A tryptophan on a surface loop of bacterial superoxide dismutase, followed directly by a glutamate and a histidine, marked the site addressed by a 94-residue minibinder. All structures and binding effects described here were computed, and only experiments could confirm them.

Target sequence: MDIERLKVLAGVSNTQQQTYKSLERELAERRLERMKNVMREDKPEKVTLEKLPYDLDALEPVLSKENVDYHYNTLSAGYVNRYNNQEGDPKFNYGGAKLHNLFWQQLKPSKQTSELDGPIAQTIKANFGDIDGLTEALIEQAKTIQGSGWVYMTATGTIKTTPNQSWQPDVMMPIDMWEHSFTDYIPDADAKSKYIKGVVSLINWDAINRRIEV

Starting binder sequence: MTKEERPEKNLIEYLKEKLGDEKVNLDPELIRPFELLGKLVITIAETEDEEIIEFAIEQIEKLGEEGELTYEDEVNKDAAIWTLKKVKEKLAKR

Predicted complex (target, then binder):
Amino acid sequence: MDIERLKVLAGVSNTQQQTYKSLERELAERRLERMKNVMREDKPEKVTLEKLPYDLDALEPVLSKENVDYHYNTLSAGYVNRYNNQEGDPKFNYGGAKLHNLFWQQLKPSKQTSELDGPIAQTIKANFGDIDGLTEALIEQAKTIQGSGWVYMTATGTIKTTPNQSWQPDVMMPIDMWEHSFTDYIPDADAKSKYIKGVVSLINWDAINRRIEV
Amino acid sequence: MTKEERPEKNLIEYLKEKLGDEKVNLDPELIRPFELLGKLVITIAETEDEEIIEFAIEQIEKLGEEGELTYEDEVNKDAAIWTLKKVKEKLAKR
Repeated sequence: MDIERLKVLAGVSNTQQQTYKSLERELAERRLERMKNVMREDKPEKVTLEKLPYDLDALEPVLSKENVDYHYNTLSAGYVNRYNNQEGDPKFNYGGAKLHNLFWQQLKPSKQTSELDGPIAQTIKANFGDIDGLTEALIEQAKTIQGSGWVYMTATGTIKTTPNQSWQPDVMMPIDMWEHSFTDYIPDADAKSKYIKGVVSLINWDAINRRIEV
Repeated sequence: MTKEERPEKNLIEYLKEKLGDEKVNLDPELIRPFELLGKLVITIAETEDEEIIEFAIEQIEKLGEEGELTYEDEVNKDAAIWTLKKVKEKLAKR
């Protein structure tokens, strides 16, 4: 069944798709303007390291406590601190700070469930059929990353990548594809696939829906 | 640093000798030293060979010794070393 038939079965018409694309563009433009205001040379604003909404061990067995501790308290905090102290490349540090805040805030404890509903559920059904289809699309795109970077989904269900810590205004659900992110799965031959499947199982879909409603 | 002491070249040539050119398709004359880390860390770990991993850690630790690292390069270096050390720890527990 092709993508257009899936979208009809999900109740998403071609006219609705054009409306969603226009809204996605408006959201991205607002985010880009916000970044420009934060990064003003004359009055730069500080960014924050958003507090984890769960304990360091809450993502086990998908992500080990040791991995979460290093990744959040050393690497994520580092991007925020360097940006706020005007150390290094401000775009690199801003991107690292924003991507990691999005990454951590979209996850839920492994023992908690999240119902797939609302606008993102319609988008996933229309573009991928279900969570398994989304997961396979994420895996396929993540494998194209040369070096370190992120795979992500946009508000309209496009799967994209961005290199290193490059912030993109259309990021709605980023998955960190730097090697230290999936160290728990290395050296397994299918480490990236296992990691992505695990991370998708941790997604708090309410958090994603709140992002696209900004 | 002389050509004979380039850690990125030493690492690429060592890995080519151990794994073959097909698995290590990088030219040390064309790639930036820190750019190779994102391309090789998984390949190094997948060897599951503690001696290869230790040699890689040694060469990665030498990257940038003759100059100041950018913060991006320092993050790449430190995270790569952390990852390889964690893999080495896992192999030792098997």

The binder met the target mainly through its second and fourth helices. In each round, mutations were applied to the best design so far, called the baseline, and the variant was compared with it.

## Round 1: G38A and I42A

G38A and I42A, both in helix 2, were together predicted to be deleterious. Ala38 gained hydrogen bonding to the target's Ser148 and packed against its Trp178. Ile42 had rested on the target's Glu179 and Phe182, but alanine reached only Glu179. The loss of a hydrophobic contact may have outweighed the gains.

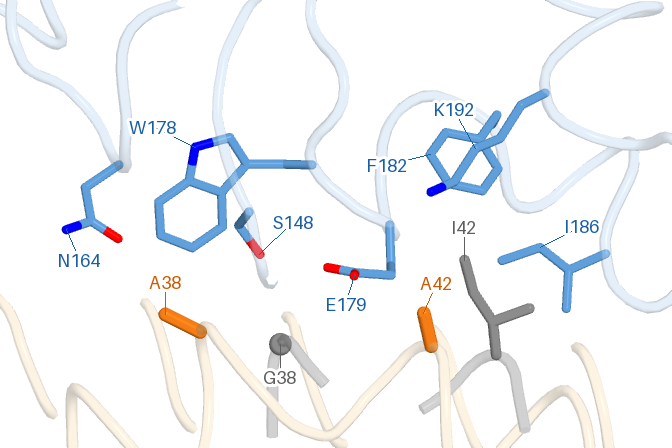
G38A and I42A near target Ser148, Trp178, Glu179 and Phe182, with old side chains in gray, new ones in orange and target residues in blue. Throughout, dashed lines are the polar contacts of just the one model drawn; the description keeps to bonds found in a majority of the models.

## Round 2: E72M and R94Y

With E72M and R94Y, predicted binding was weaker. Glu72 in helix 4 had lain against the target's Phe92 and hydrogen-bonded to its Asn164; methionine, a poor hydrogen-bonding partner, kept neither contact. The terminal Arg94 had only grazed target Pro187, and tyrosine found no stable partner. Position 72 therefore seemed the likelier cause.

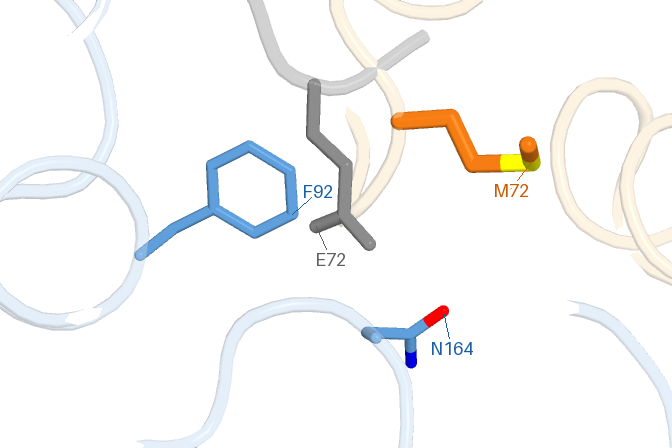
E72M beside target Phe92 and Asn164.

## Round 3: K39R and Y71P

The combination of K39R and Y71P was predicted to be beneficial, and it became the baseline. In helix 2, arginine merely brushed the target's Gln146 and Gly147, as lysine had. In helix 4, Pro71 kept the tyrosine's contacts with target Arg82 and Gly88 but lost Glu87. The neighbouring Glu72 gave up its bond to target Asn164, settled against Gly88 and Asp89, and hydrogen-bonded to the Asp89 backbone. Removing a bulky ring may have allowed this fit, although neither mutation was tested alone.

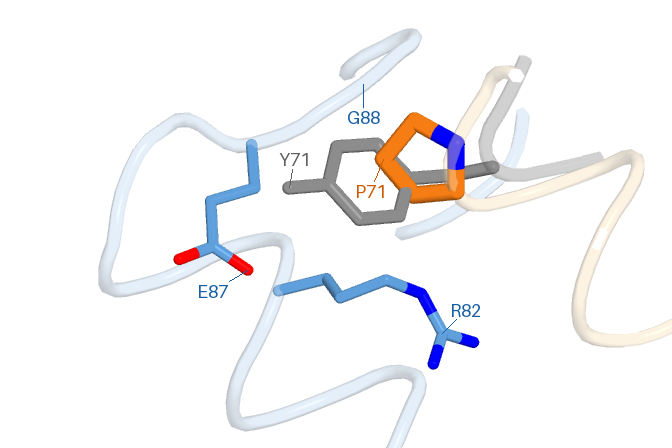
Y71P beside target Arg82, Glu87 and Gly88.

## Round 4: A79P and K86M

A79P and K86M in helix 4 were predicted to be neutral. The proline ring added the target's Leu75 to alanine's contact with His180. Met86 stayed against target Thr183 but, being uncharged, lost the lysine's salt bridge to Glu66. The binder's Glu72 also lost its bond to target Asp89. Gains and losses may have cancelled, and the baseline stood.

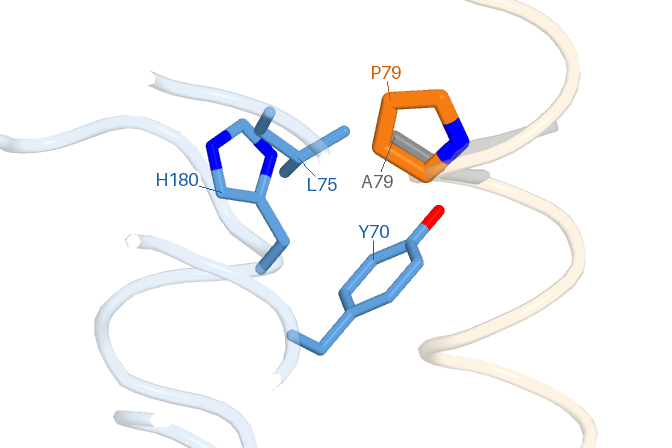
A79P among target Tyr70, Leu75 and His180.

## Round 5: L37P, N76R and K86M

Predicted binding was essentially unchanged by L37P, N76R and K86M. Position 37 in helix 2 had no lasting contact before or after. Arg76 in helix 4 lay against the target's Trp178, as asparagine had, and Met86 again gave up the salt bridge to target Glu66. That bridge thus appeared dispensable, unless the other mutations had compensated. None was retained.

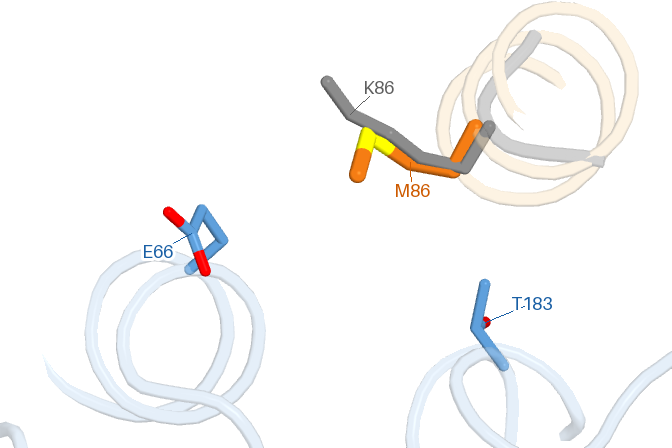
K86M beside target Glu66 and Thr183.

## Round 6: P33L, L37P and A79P

P33L, L37P and A79P had a neutral predicted effect and were not carried forward. Position 33 in helix 2 stayed clear of the target, whereas Pro37 now reached its Trp178 and Pro79 again added Leu75. Possibly offsetting these gains, the binder's Ile42 lost target Glu179 and its Glu72 lost the bond to Asp89.

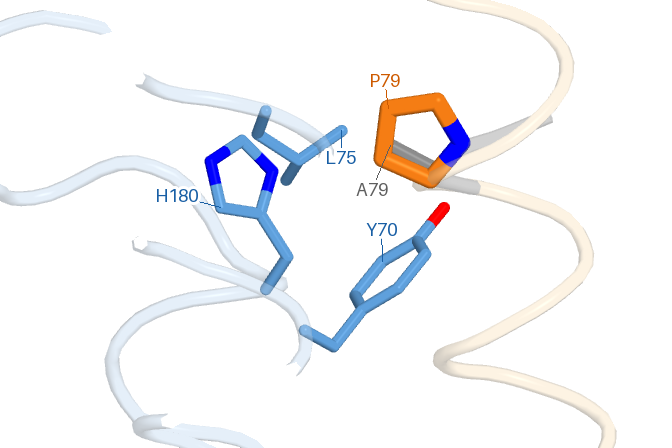
A79P with target Tyr70, Leu75 and His180.

## Round 7: N76R, D78E and A79P

Predicted binding was stronger with N76R, D78E and A79P, and all three helix 4 mutations entered the baseline. Arg76 kept the contact with target Trp178, and its long, positive side chain now added a hydrogen bond to Ser148 and a salt bridge to Glu179. Pro79 lay against target Leu75 and His180, while Glu78, like the aspartate, only skimmed Tyr70. The binder's Phe34 also came to rest on target Phe92, Asn164 and Trp178. Since N76R and A79P had each appeared in neutral variants, the gain may have depended on the combination.

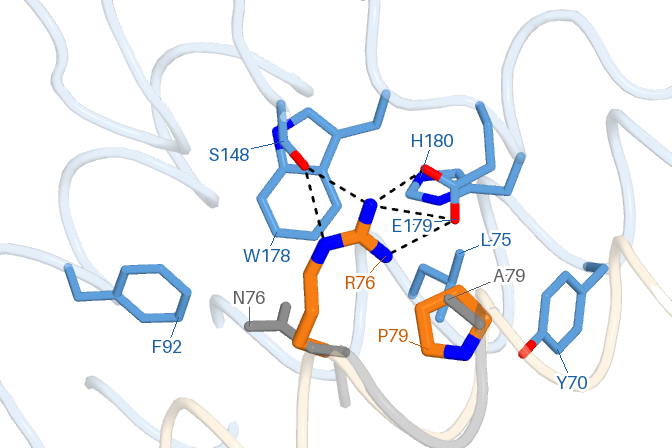
A79P and N76R among target Leu75, Ser148, Trp178, Glu179 and His180.

## Round 8: A45L, T83L and K90I

A45L, T83L and K90I were predicted to be strongly deleterious. No reliable binding pose emerged, so only the old contacts offered clues. Ala45 in helix 2 had sat at the edge of target Ile186 and Pro187. In helix 4, Thr83 had hydrogen-bonded to target Thr183, and Lys90 to the backbone of Thr183, Asp184 and Ile186. Aliphatic side chains could not supply these bonds, and the leucines may also have crowded the interface.

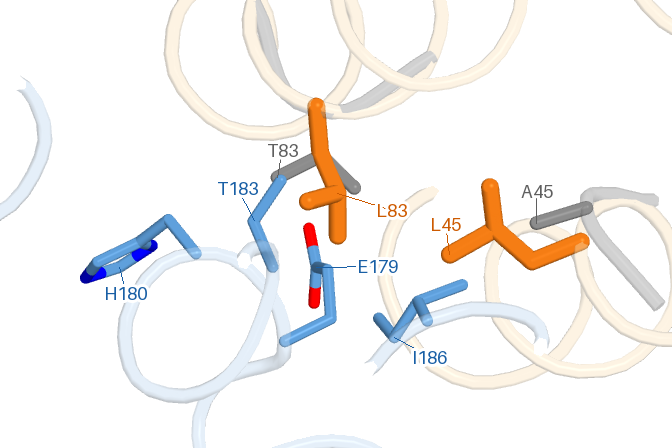
T83L and A45L laid onto the earlier design's pose, near target Glu179, His180, Thr183 and Ile186.

## Round 9: D27E and P79K

D27E with P79K gave much weaker predicted binding. Loop position 27 had no persistent target contact in either form. Lys79 kept the proline's contacts, reached target Trp178 and hydrogen-bonded to the target's Tyr79, but the binder's Phe34 lost all three of its partners. A long, charged side chain probably fitted poorly in a largely hydrophobic space that had accepted alanine and proline.

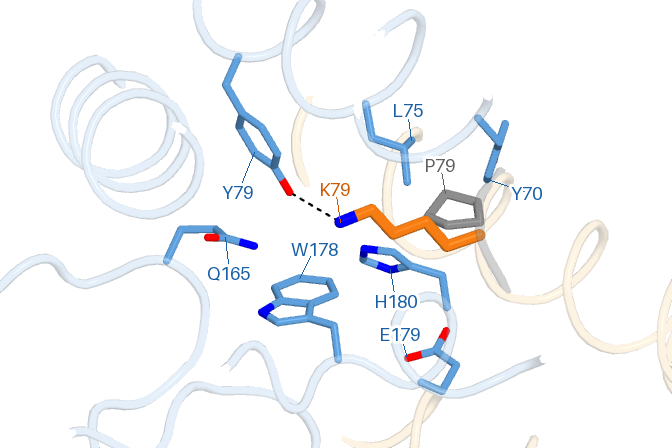
P79K among target Leu75, Tyr79, Trp178 and His180.

## Round 10: V41T and P71V

V41T and P71V were predicted to be neutral, leaving the baseline in place. Thr41 in helix 2 lay against target Glu179 just as the similarly shaped valine had, and Val71 kept the contact with target Gly88. Proline itself therefore seemed unnecessary at position 71.

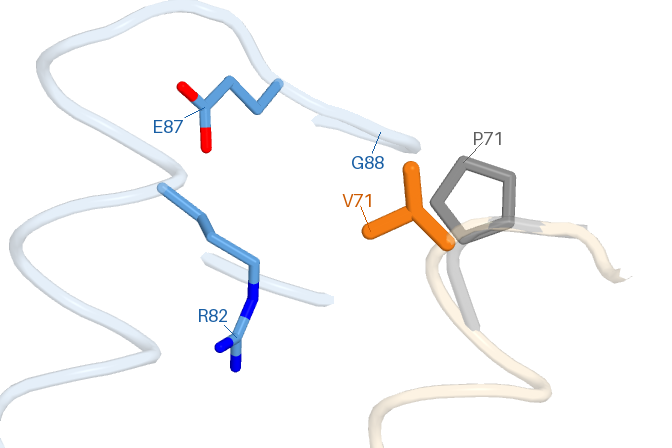
P71V near target Arg82, Glu87 and Gly88.

## Round 11: E48D and K86E

Predicted binding was far weaker after E48D and K86E, and the variant could not be placed on the target with confidence. The binder's loop residue Glu48 had touched target Pro187, which a shorter aspartate might miss. K86E replaced the salt-bridge partner of target Glu66 with a like charge. The resulting repulsion could explain why this variant suffered when those carrying methionine had not.

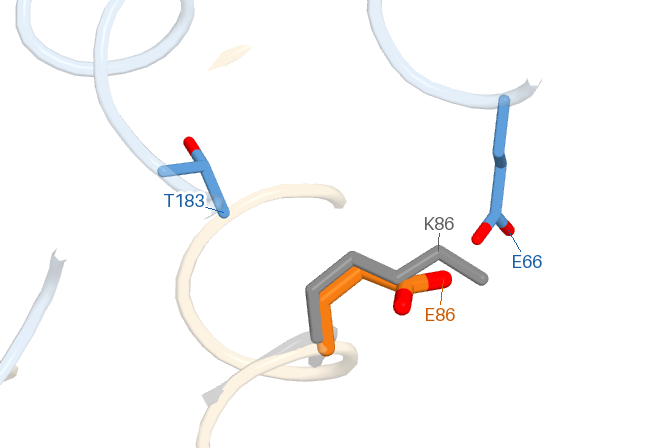
K86E laid onto the earlier design's pose, beside target Glu66 and Thr183.

## Round 12: E72D and K90L

The pair E72D and K90L was predicted to be highly deleterious. The shorter Asp72 lost the contact with target Phe92 and the bond to the Asp89 backbone, leaving its negative charge near that of Asp89. Leu90 touched target Asp184 but, lacking an amino group, made none of the lysine's backbone hydrogen bonds. Either loss could have driven the result.

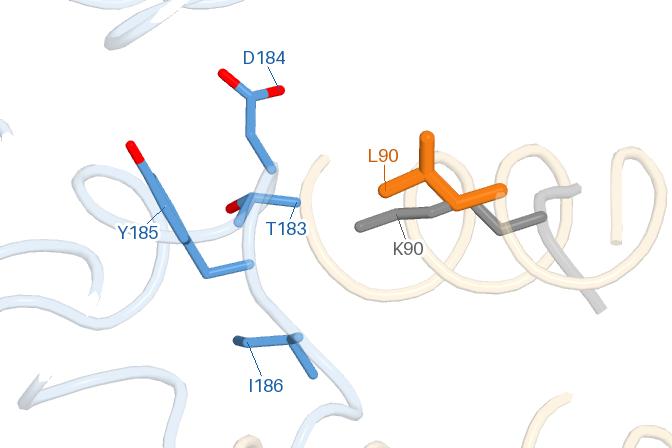
K90L beside target Thr183, Asp184, Tyr185 and Ile186.

## Round 13: V41L and V87Y

V41L and V87Y weakened predicted binding greatly. Both larger residues kept the valines' partners: target Glu179 for position 41, and Ile186 and Pro187 for position 87 in helix 4. However, the binder's Thr83 and Glu72 lost their hydrogen bonds to target Thr183 and Asp89, respectively. The extra bulk may have pushed the helices out of position.

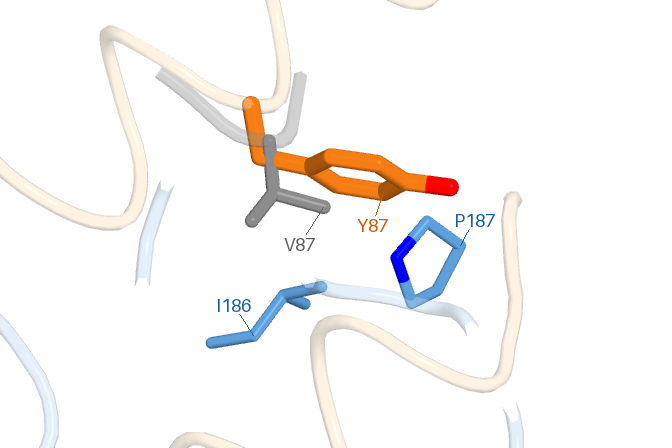
V87Y against target Ile186 and Pro187.

## Round 14: F34K and R39L

In helix 2, F34K and R39L were predicted to be deleterious. Lysine kept none of the phenylalanine's contacts with target Phe92, Asn164 and Trp178, suggesting that this largely aromatic patch preferred a hydrophobic ring. Leu39 lost the contact that arginine had by then made with target Gln146. The salt bridge from the binder's Arg76 to target Glu179 also disappeared.

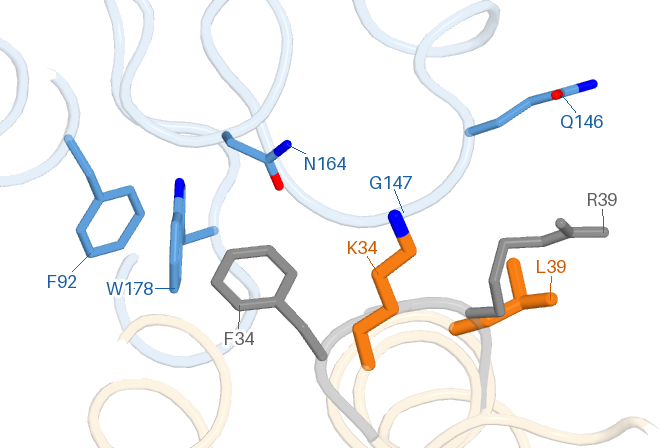
R39L and F34K near target Phe92, Gln146, Gly147, Asn164 and Trp178.

## Round 15: W82Q and K86H

Predicted binding was weaker with W82Q and K86H. The broad ring of Trp82 in helix 4 had covered the target's Asn67, Tyr70, His180 and Thr183, whereas glutamine only grazed Tyr70. His86 kept target Thr183 but lost Glu66, and the binder's Thr83 lost its hydrogen bond. Because methionine variants had tolerated losing the Glu66 bridge, removal of the tryptophan was the more plausible cause.

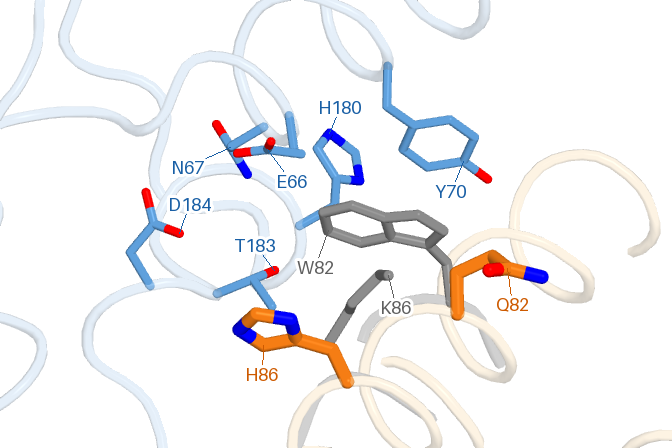
W82Q and K86H among target Glu66, Asn67, Tyr70, His180 and Thr183.

## The final design

The best design overall came from round 7 and carried K39R, Y71P, N76R, D78E and A79P. Its interface was modelled with confidence, and its predicted binding was far stronger than that of the starting design.

Final binder sequence: MTKEERPEKNLIEYLKEKLGDEKVNLDPELIRPFELLGRLVITIAETEDEEIIEFAIEQIEKLGEEGELTPEDEVRKEPAIWTLKKVKEKLAKR

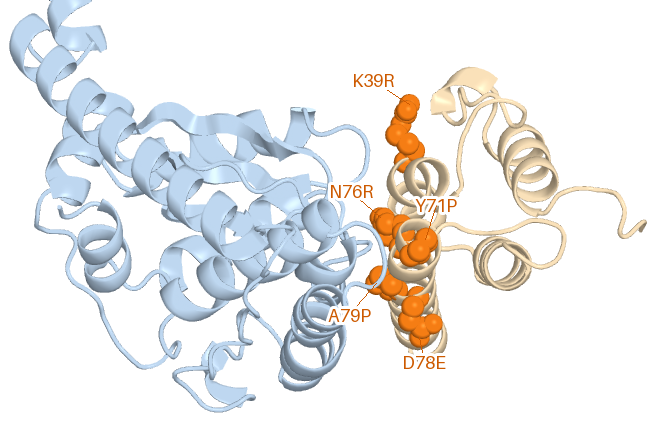
The final complex, with the target in pale blue, the binder in pale orange and side chains that differ from the start as orange spheres.

Although mutations were always tested in groups, the predictions favored a consistent pattern. Large hydrophobic binder residues covered the target's aromatic patches: Phe34 on Phe92 and Trp178, Ile42 on Phe182, and Trp82 on Tyr70 and His180. Polar binder residues supplied directed bonds: Glu72 to the Asp89 backbone, Arg76 to Ser148 and Glu179, Thr83 to Thr183, and Lys90 to the backbone of Thr183, Asp184 and Ile186. Compact side chains suited binder positions 41, 71, 79 and 87, and position 86 accepted lysine or methionine.

The predictions argued against extra bulk at binder positions 41 and 87, lysine at 34 or 79, a negative charge facing target Glu66, shortening of the side chains at 42, 72 and 82, and aliphatic replacements for the hydrogen-bonding residues at 83 and 90.